Side-chain swaps in a minibinder against endoribonuclease YbeY

The site on endoribonuclease YbeY mixes aromatic and aliphatic side chains with charged ones, spread over strands, helices and loops. A binder has to cover the greasy parts without stranding polar groups away from water. All structures and binding effects described here were predicted by a model, and none is an experimental finding.

Target sequence: MRIDITVDKEFKKSLSVPWLRAIARRILIAQCAEASSEVGIYITGQDKIRELNRVYRKKDCPTDVLSFSFFVKEASADATTHPDFPPALNGGINLGEVVISLPQAEIQAAEYGHSLKRELARLLIHGIMHLLGFDHEIEADAVIMEDRELQILKTLESELS

Starting binder, 80 residues: SEDEYQKFQKRMLRAAKKVSKKDPELRALIDKYLAKKEVANEELFEILKKLSKREFKKLKKRISPEDKAILRIFLRVMLQ

Folding the sequences together gives this model.
């Protein structure tokens, strides 16, 4: 299982990358992701995530988390003239990228009255569930998704203090 | 803002130019896009697809970790 984490320079002292990787691994295991799965996680600010939302989602508004799912087509074996993007480990599943706004997570943690670690875990669970194909467009699906998020979050409580 | 994303696209084009020294046709196309006020995602993708695997690996080594993350997102979107 490969977890690529990038944190913008201004936020590196605000969180532990090893901790975030451990949380992401546990979320993927809880969701029964294959051991060969690959996921990217990008921790950035409000301006960058808004820009990505506008450019790729056509929504010019702030957001706390974005998910860019990748449906691996099992591209042709002959890739001599076309670079292999994105890379997959041993023919595994590239799930995609989750982007989180750290400043927005801080605001929401304060608003909800819990730790930044808990809010980051909640947003990361939400983002990974979207990569795995969960949909919250319908209210009933949103309730199911929220219940699953709470179940997973509960399994992580020892890591959130 | 839009300026920051356009700066990313132009950084990628410049990095692509640095790793394509022996391809004057590709370098001229890169220069054409660099001269534009706004670069389309399709134009950047066209340039990146013309790089060899070796050239693309060299490009990734020349860019910041932050630009690598944005490049991963860019490629995932453009390859769908």
């Amino acid at each position: 299982m490969r977890i690529d984490i990038t944190v913008d320079k201004e936020f590196k002292k605000s969180l532990s990358v090893p901790w975030l990787r451990a949380i992401a691994r546990r979320i993927l295991i809880a969701q029964c992701a294959e051991a060969s799965s690959e996921v990217g996680i990008y921790i950035t600010g409000q301006d960058k995530i808004r820009e990505l939302n506008r450019v790729y989602r056509k929504k010019d508004c702030p957001t706390d988390v974005l998910s860019f799912s990748f449906f691996v087509k099992e591209a042709s074996a002959d890739a001599t003239t076309h670079p292999d993007f994105p890379p997959a480990l041993n023919g595994g599943i590239n799930l995609g990228e989750v982007v989180i706004s750290l400043p927005q997570a801080e605001i929401q943690a304060a608003e909800y009255g819990h730790s930044l670690k808990r809010e980051l875990a909640r947003l990361l669970i939400h983002g990974i569930m979207h990569l795995l194909g969960f949909d919250h467009e319908i209210e009933a699906d949103a309730v199911i998704m929220e219940d699953r998020e709470l179940q997973i979050l509960k399994t992580l409580e020892s890591e959130l203090s | 803002s839009e300026d920051e994303y356009q700066k990313f696209q132009k950084r990628m084009l410049r990095a692509a130019k640095k790793v394509s020294k022996k391809d004057p046709e590709l370098r001229a196309l890169i220069d054409k896009y660099l001269a534009k006020k706004e670069v389309a995602n399709e134009e950047l993708f066209e340039i990146l697809k013309k790089l060899s695997k070796r050239e693309f690996k060299k490009l990734k080594k020349r860019i910041s970790p932050e630009d690598k993350a944005i490049l991963r997102i860019f490629l995932r979107v453009m390859l769908q």

Target residues are labelled as such, and all others belong to the binder. Each step was compared with the working design, meaning the best variant up to that point.

Step 1. K49L/I70V changed K49 in helix 3, which grazed target H82, and I70 in helix 5, which rested against target K48. With both swaps, the predicted hold on the target was about unchanged, and neither was kept. L49 met target F85, while the shorter V70 only brushed target Y42, K48 and L52. A gain may have offset a loss, but the swaps were not tested separately.

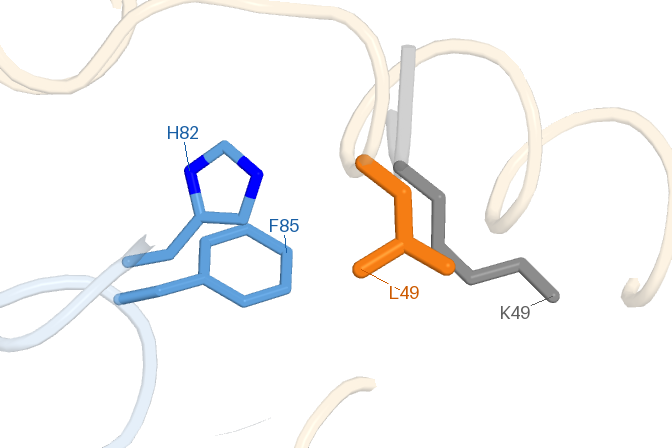
K49L is shown with the old side chain in gray, the new one in orange, and target H82 and F85 in blue. Each close-up shows one of several predicted models, with close polar atoms joined by dashes; the discussion ignores those that don't recur across predictions.

Step 2. P65L/E66K altered neighbours in helix 5. P65 lightly touched target T6, while E66 lay against the like-charged target D8 and hydrogen-bonded to the backbone of target K9. All told, the variant was predicted to bind more weakly and was dropped. It could not be placed reliably on the target, so its contacts offered no explanation.

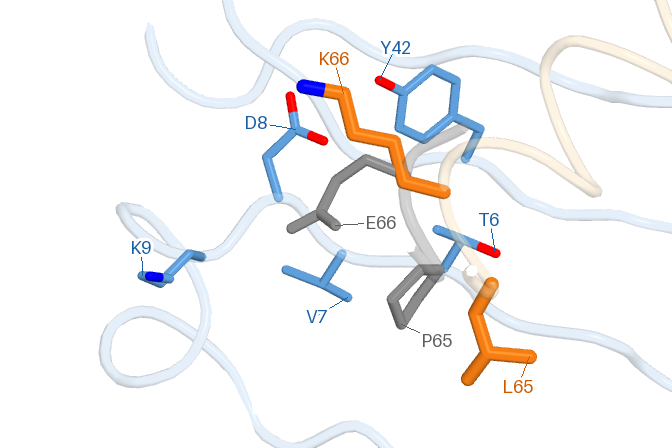
P65L/E66K is shown with target T6, V7, D8, K9 and Y42.

Step 3. E66L replaced only the glutamate that sat between target D8 and the backbone of target K9. Its computed effect was to reduce binding, and E66 stayed. Again no dependable bound arrangement emerged. The backbone hydrogen bond, which leucine cannot make, may have been worth more than relief from charge repulsion.

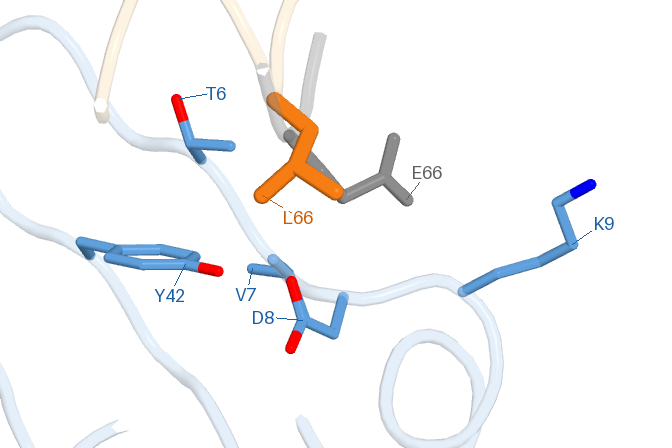
E66L is shown with target T6, V7, D8, K9 and Y42.

Step 4. R76Y replaced a helix 5 arginine that lay against target F70 and G96, hydrogen-bonded to target N94 and the target G96 backbone, and formed a salt bridge with target E97. With R76Y applied, predicted binding was enhanced, and the swap entered the working design. Y76 retained a hydrogen bond to target N94 and nestled among target F70, P86, G96 and E97. Elsewhere, F56 reached target D84 and L75 reached target P86. A broad ring with a polar tip probably suited these loops well enough to outweigh the lost salt bridge.

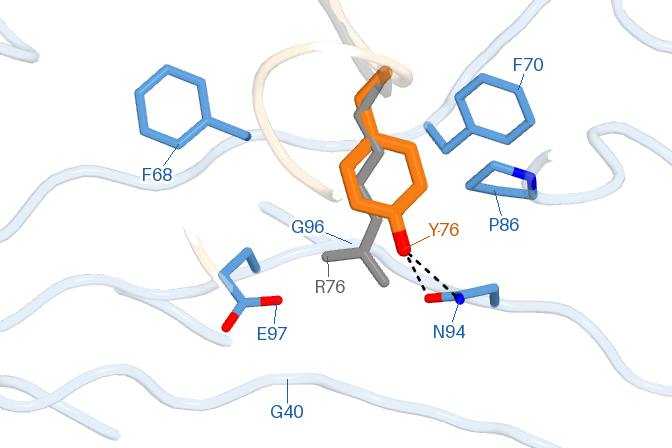
R76Y is shown among target F70, P86, N94, G96 and E97.

Step 5. E4M changed a helix 1 glutamate that skimmed target K48 and E51. It yielded a binder expected to grip more firmly, and was carried forward. M4 settled against target K48, plausibly because a flexible, nonpolar side chain can lie along the hydrocarbon stem of a lysine.

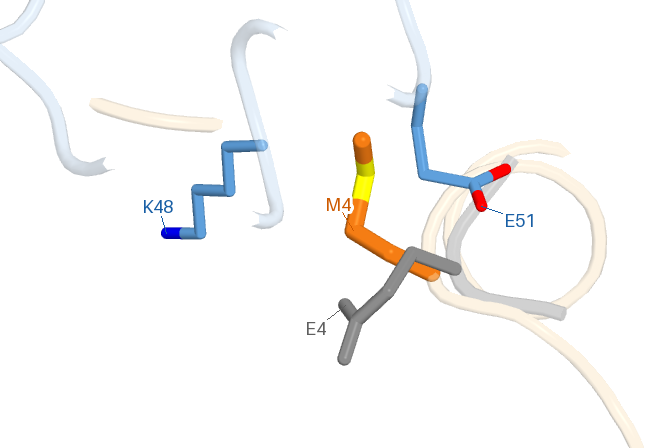
E4M is shown beside target K48 and E51.

Step 6. D3A trimmed a loop aspartate that formed a salt bridge with target R54 while pressing against the like-charged target E51. According to the model, it likely diminished binding, so it was set aside. A3 kept only a faint contact with target E51. Removing the repulsion apparently did not make up for losing a polar group here.

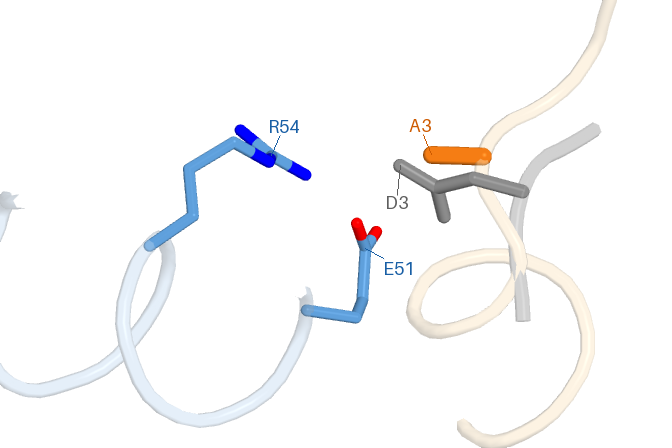
D3A is shown beside target E51 and R54.

Step 7. Y5H/A35G combined swaps in helices 1 and 2. Y5 leaned on target V55 and Y56, hydrogen-bonding to the latter, while A35 had no lasting target contact. With this pair, the modelled hold tightened, and both swaps were kept. H5 sat against target E51 and V55, with a backbone hydrogen bond to target E51, and I70 regained contact with target K48. G35 stayed clear of the target. The smaller ring may have seated helix 1 better, though neither swap could be credited alone.

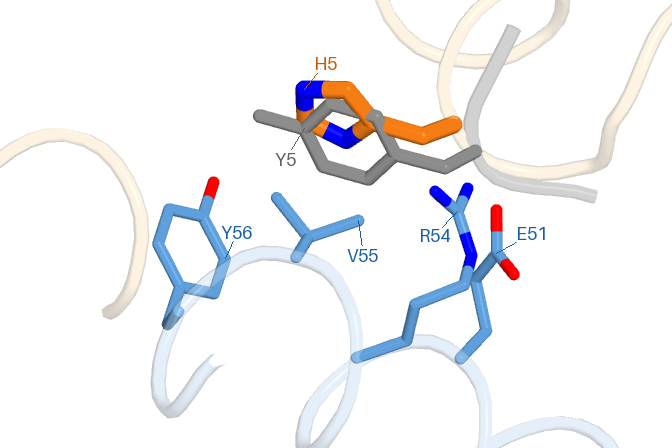
Y5H is shown with target E51, R54, V55 and Y56.

Step 8. D3S replaced the aspartate still paired with target R54 and close to target E51. Overall, the variant was computed to bind more strongly and became the working design. S3 only grazed those two residues, so the salt bridge was evidently dispensable. Serine sheds the charge but, unlike alanine, can hydrogen-bond and cap a helix start. That might explain the contrast with step 6, although Y5H/A35G had also arrived in between.

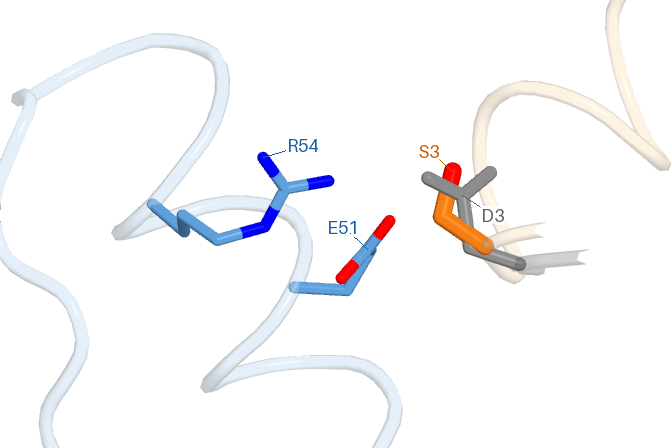
D3S is shown beside target E51 and R54.

Step 9. N41Y enlarged a helix 3 residue that just reached target V55 and Y56. Relative to the working design, it greatly reduced predicted binding and was discarded. Y41 rested on target V55, H5 and F74 gained contact with target Y56, and H5 also hydrogen-bonded to it. These added contacts did not explain the loss.

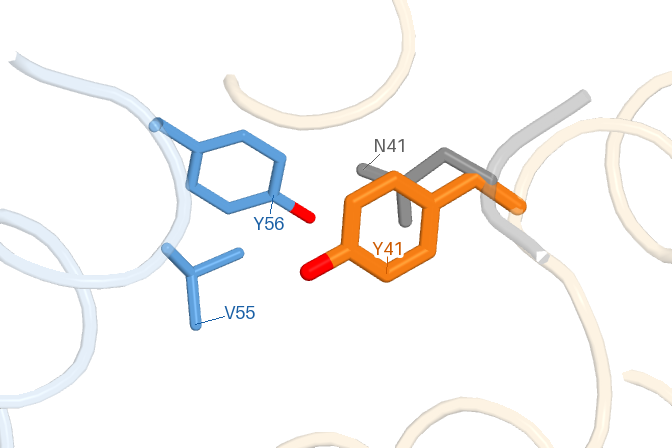
N41Y is shown beside target V55 and Y56.

Step 10. Q9L changed a helix 1 glutamine with no persistent target contact. With Q9L applied, modelled binding was roughly maintained, and Q9 was retained. L9 found no partner either, suggesting that the position lay outside the interface.

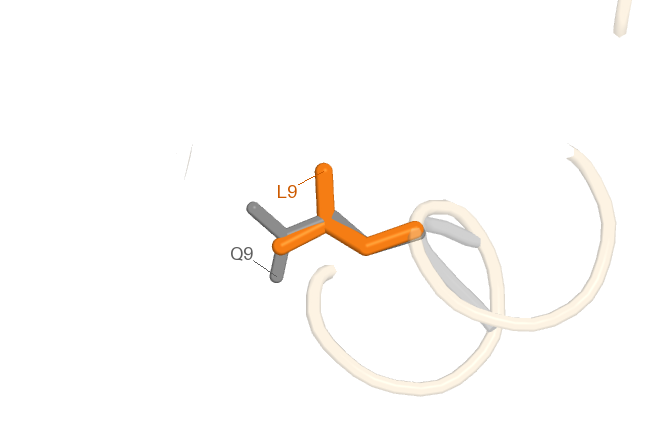
Q9L is shown with no target residue near enough to draw.

Step 11. K53R changed a helix 4 lysine at the fringe of target H82, P83 and D84. It yielded a binder predicted to grip about as firmly, and was not adopted. R53 lay against target D84 and formed a salt bridge with it. Competition from water may have left that ion pair with little net value.

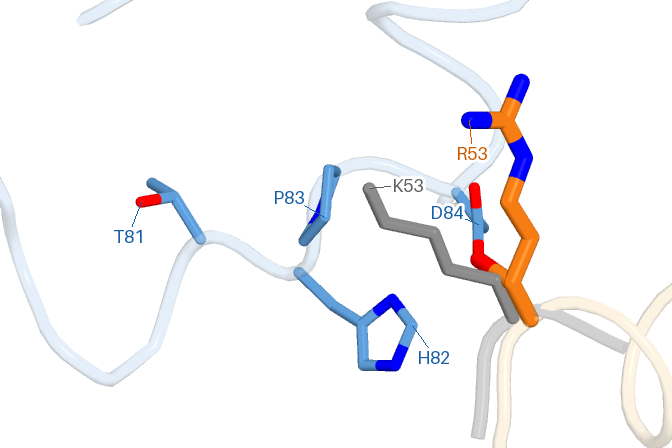
K53R is shown with target T81, H82, P83 and D84.

Step 12. N41G removed the side chain that brushed target V55 and Y56. The model indicated that this likely diminished binding, and N41 stayed. G41 made no stable target contact. Since tyrosine also fared worse, a modest polar side chain may have fitted best here, though its light contacts gave little evidence why.

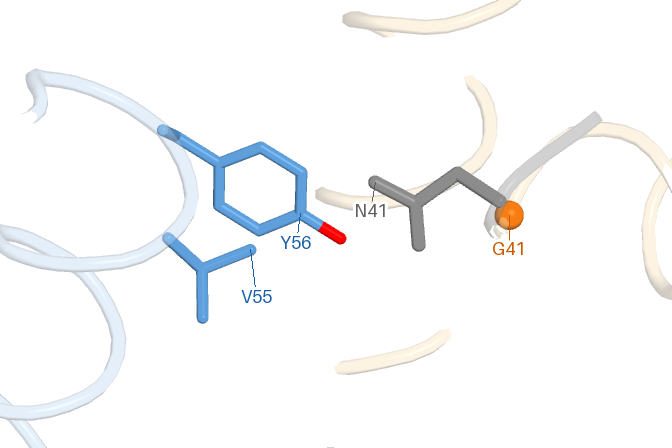
N41G is shown beside target V55 and Y56.

Step 13. E66F put a ring in place of the glutamate that adjoined target D8 and bonded to the target K9 backbone. With E66F, the predicted hold loosened sharply, and the swap was rejected. F66 contacted target D8, Y42 and K48, and the wider interface shifted. S3 and H5 gained hydrogen bonds to target E51 and Y56 respectively, M4 traded target D47 for target L52, I70 lost target K48, and Y76 lost target E97. Every replacement tried at position 66 lacked a side chain able to accept the backbone hydrogen bond, a plausible common cause.

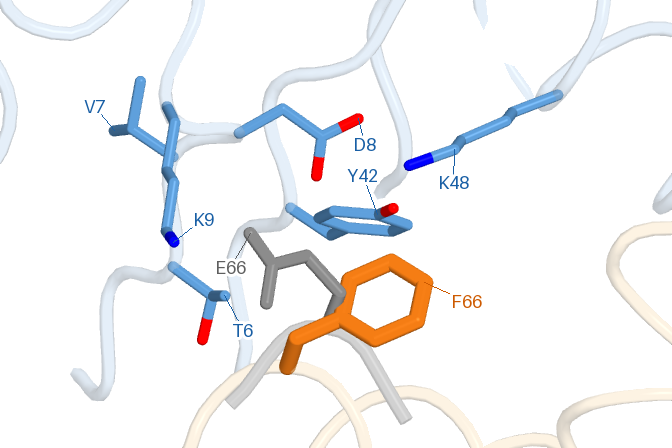
E66F is shown with target D8, K9, Y42 and K48.

Step 14. I70F enlarged a residue already seated against target Y42, K48 and L52. All told, the variant bound much the same in the model, and I70 remained. The phenylalanine touched the same residues, and S3 gained a hydrogen bond to target E51. The patch seemed to tolerate extra bulk without rewarding it.

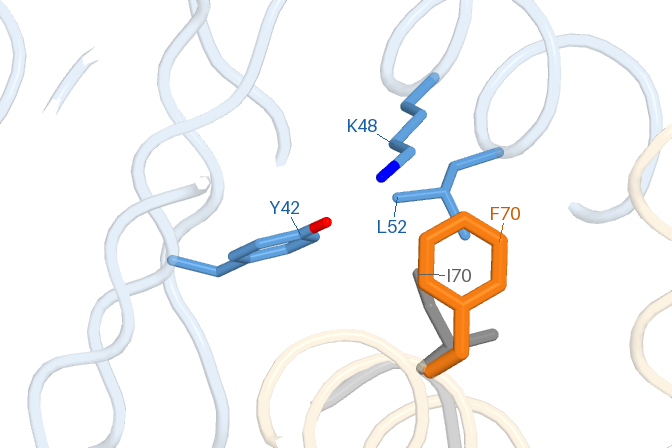
I70F is shown among target Y42, K48 and L52.

Step 15. A69Q lengthened a helix 5 alanine that sat against target T6 and Y42. Its effect was a large reduction in computed binding, so A69 was kept. Q69 preserved both contacts and added a hydrogen bond to target T6, so the contacts alone did not account for the drop. The helix may have approached the target strands too closely to accommodate a longer, polar side chain comfortably.

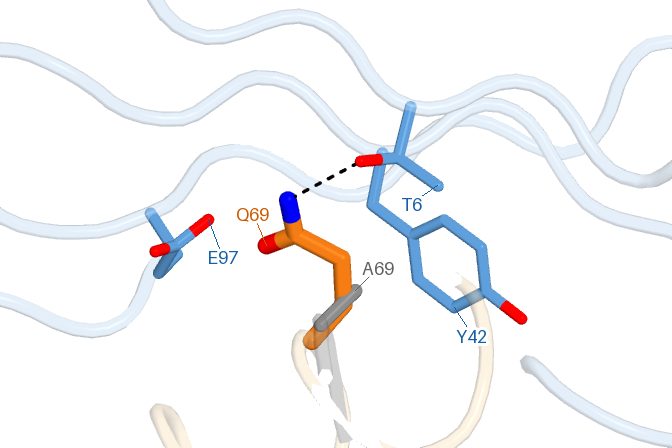
A69Q is shown with target T6, Y42 and E97.

The best design overall was the one from step 8, carrying D3S/E4M/Y5H/A35G/R76Y. It was predicted to bind far better than the starting binder, with a confidently modelled interface.

Final binder: SESMHQKFQKRMLRAAKKVSKKDPELRALIDKYLGKKEVANEELFEILKKLSKREFKKLKKRISPEDKAILRIFLYVMLQ

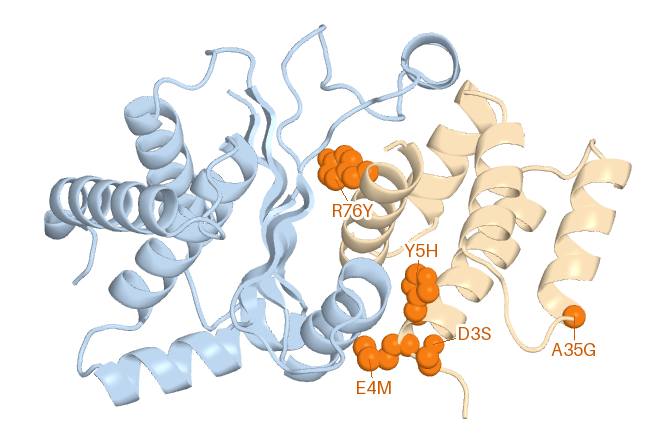
The final complex is shown with the target in pale blue, the binder in pale orange, and side chains that differ from the start as orange spheres.

The predictions favored an interface carried by helix 5: glutamate at 66 for the target K9 backbone, a small residue at 69, a hydrophobic one at 70, and tyrosine at 76 against the target loops. Among positions never varied, R72 paired with target E97, I73 and V77 covered target Y56 and F68, and F45, L48, F56, L75 and L79 surrounded target F85. Near target K48 and E51, the predictions preferred a small, uncharged polar residue at 3, methionine at 4, and histidine at 5, the last tested only alongside G35. Extra bulk at 70 and a salt bridge from 53 brought no clear predicted benefit. The swaps to avoid were alanine at 3, tyrosine or glycine at 41, glutamine at 69, and loss of the glutamate at 66.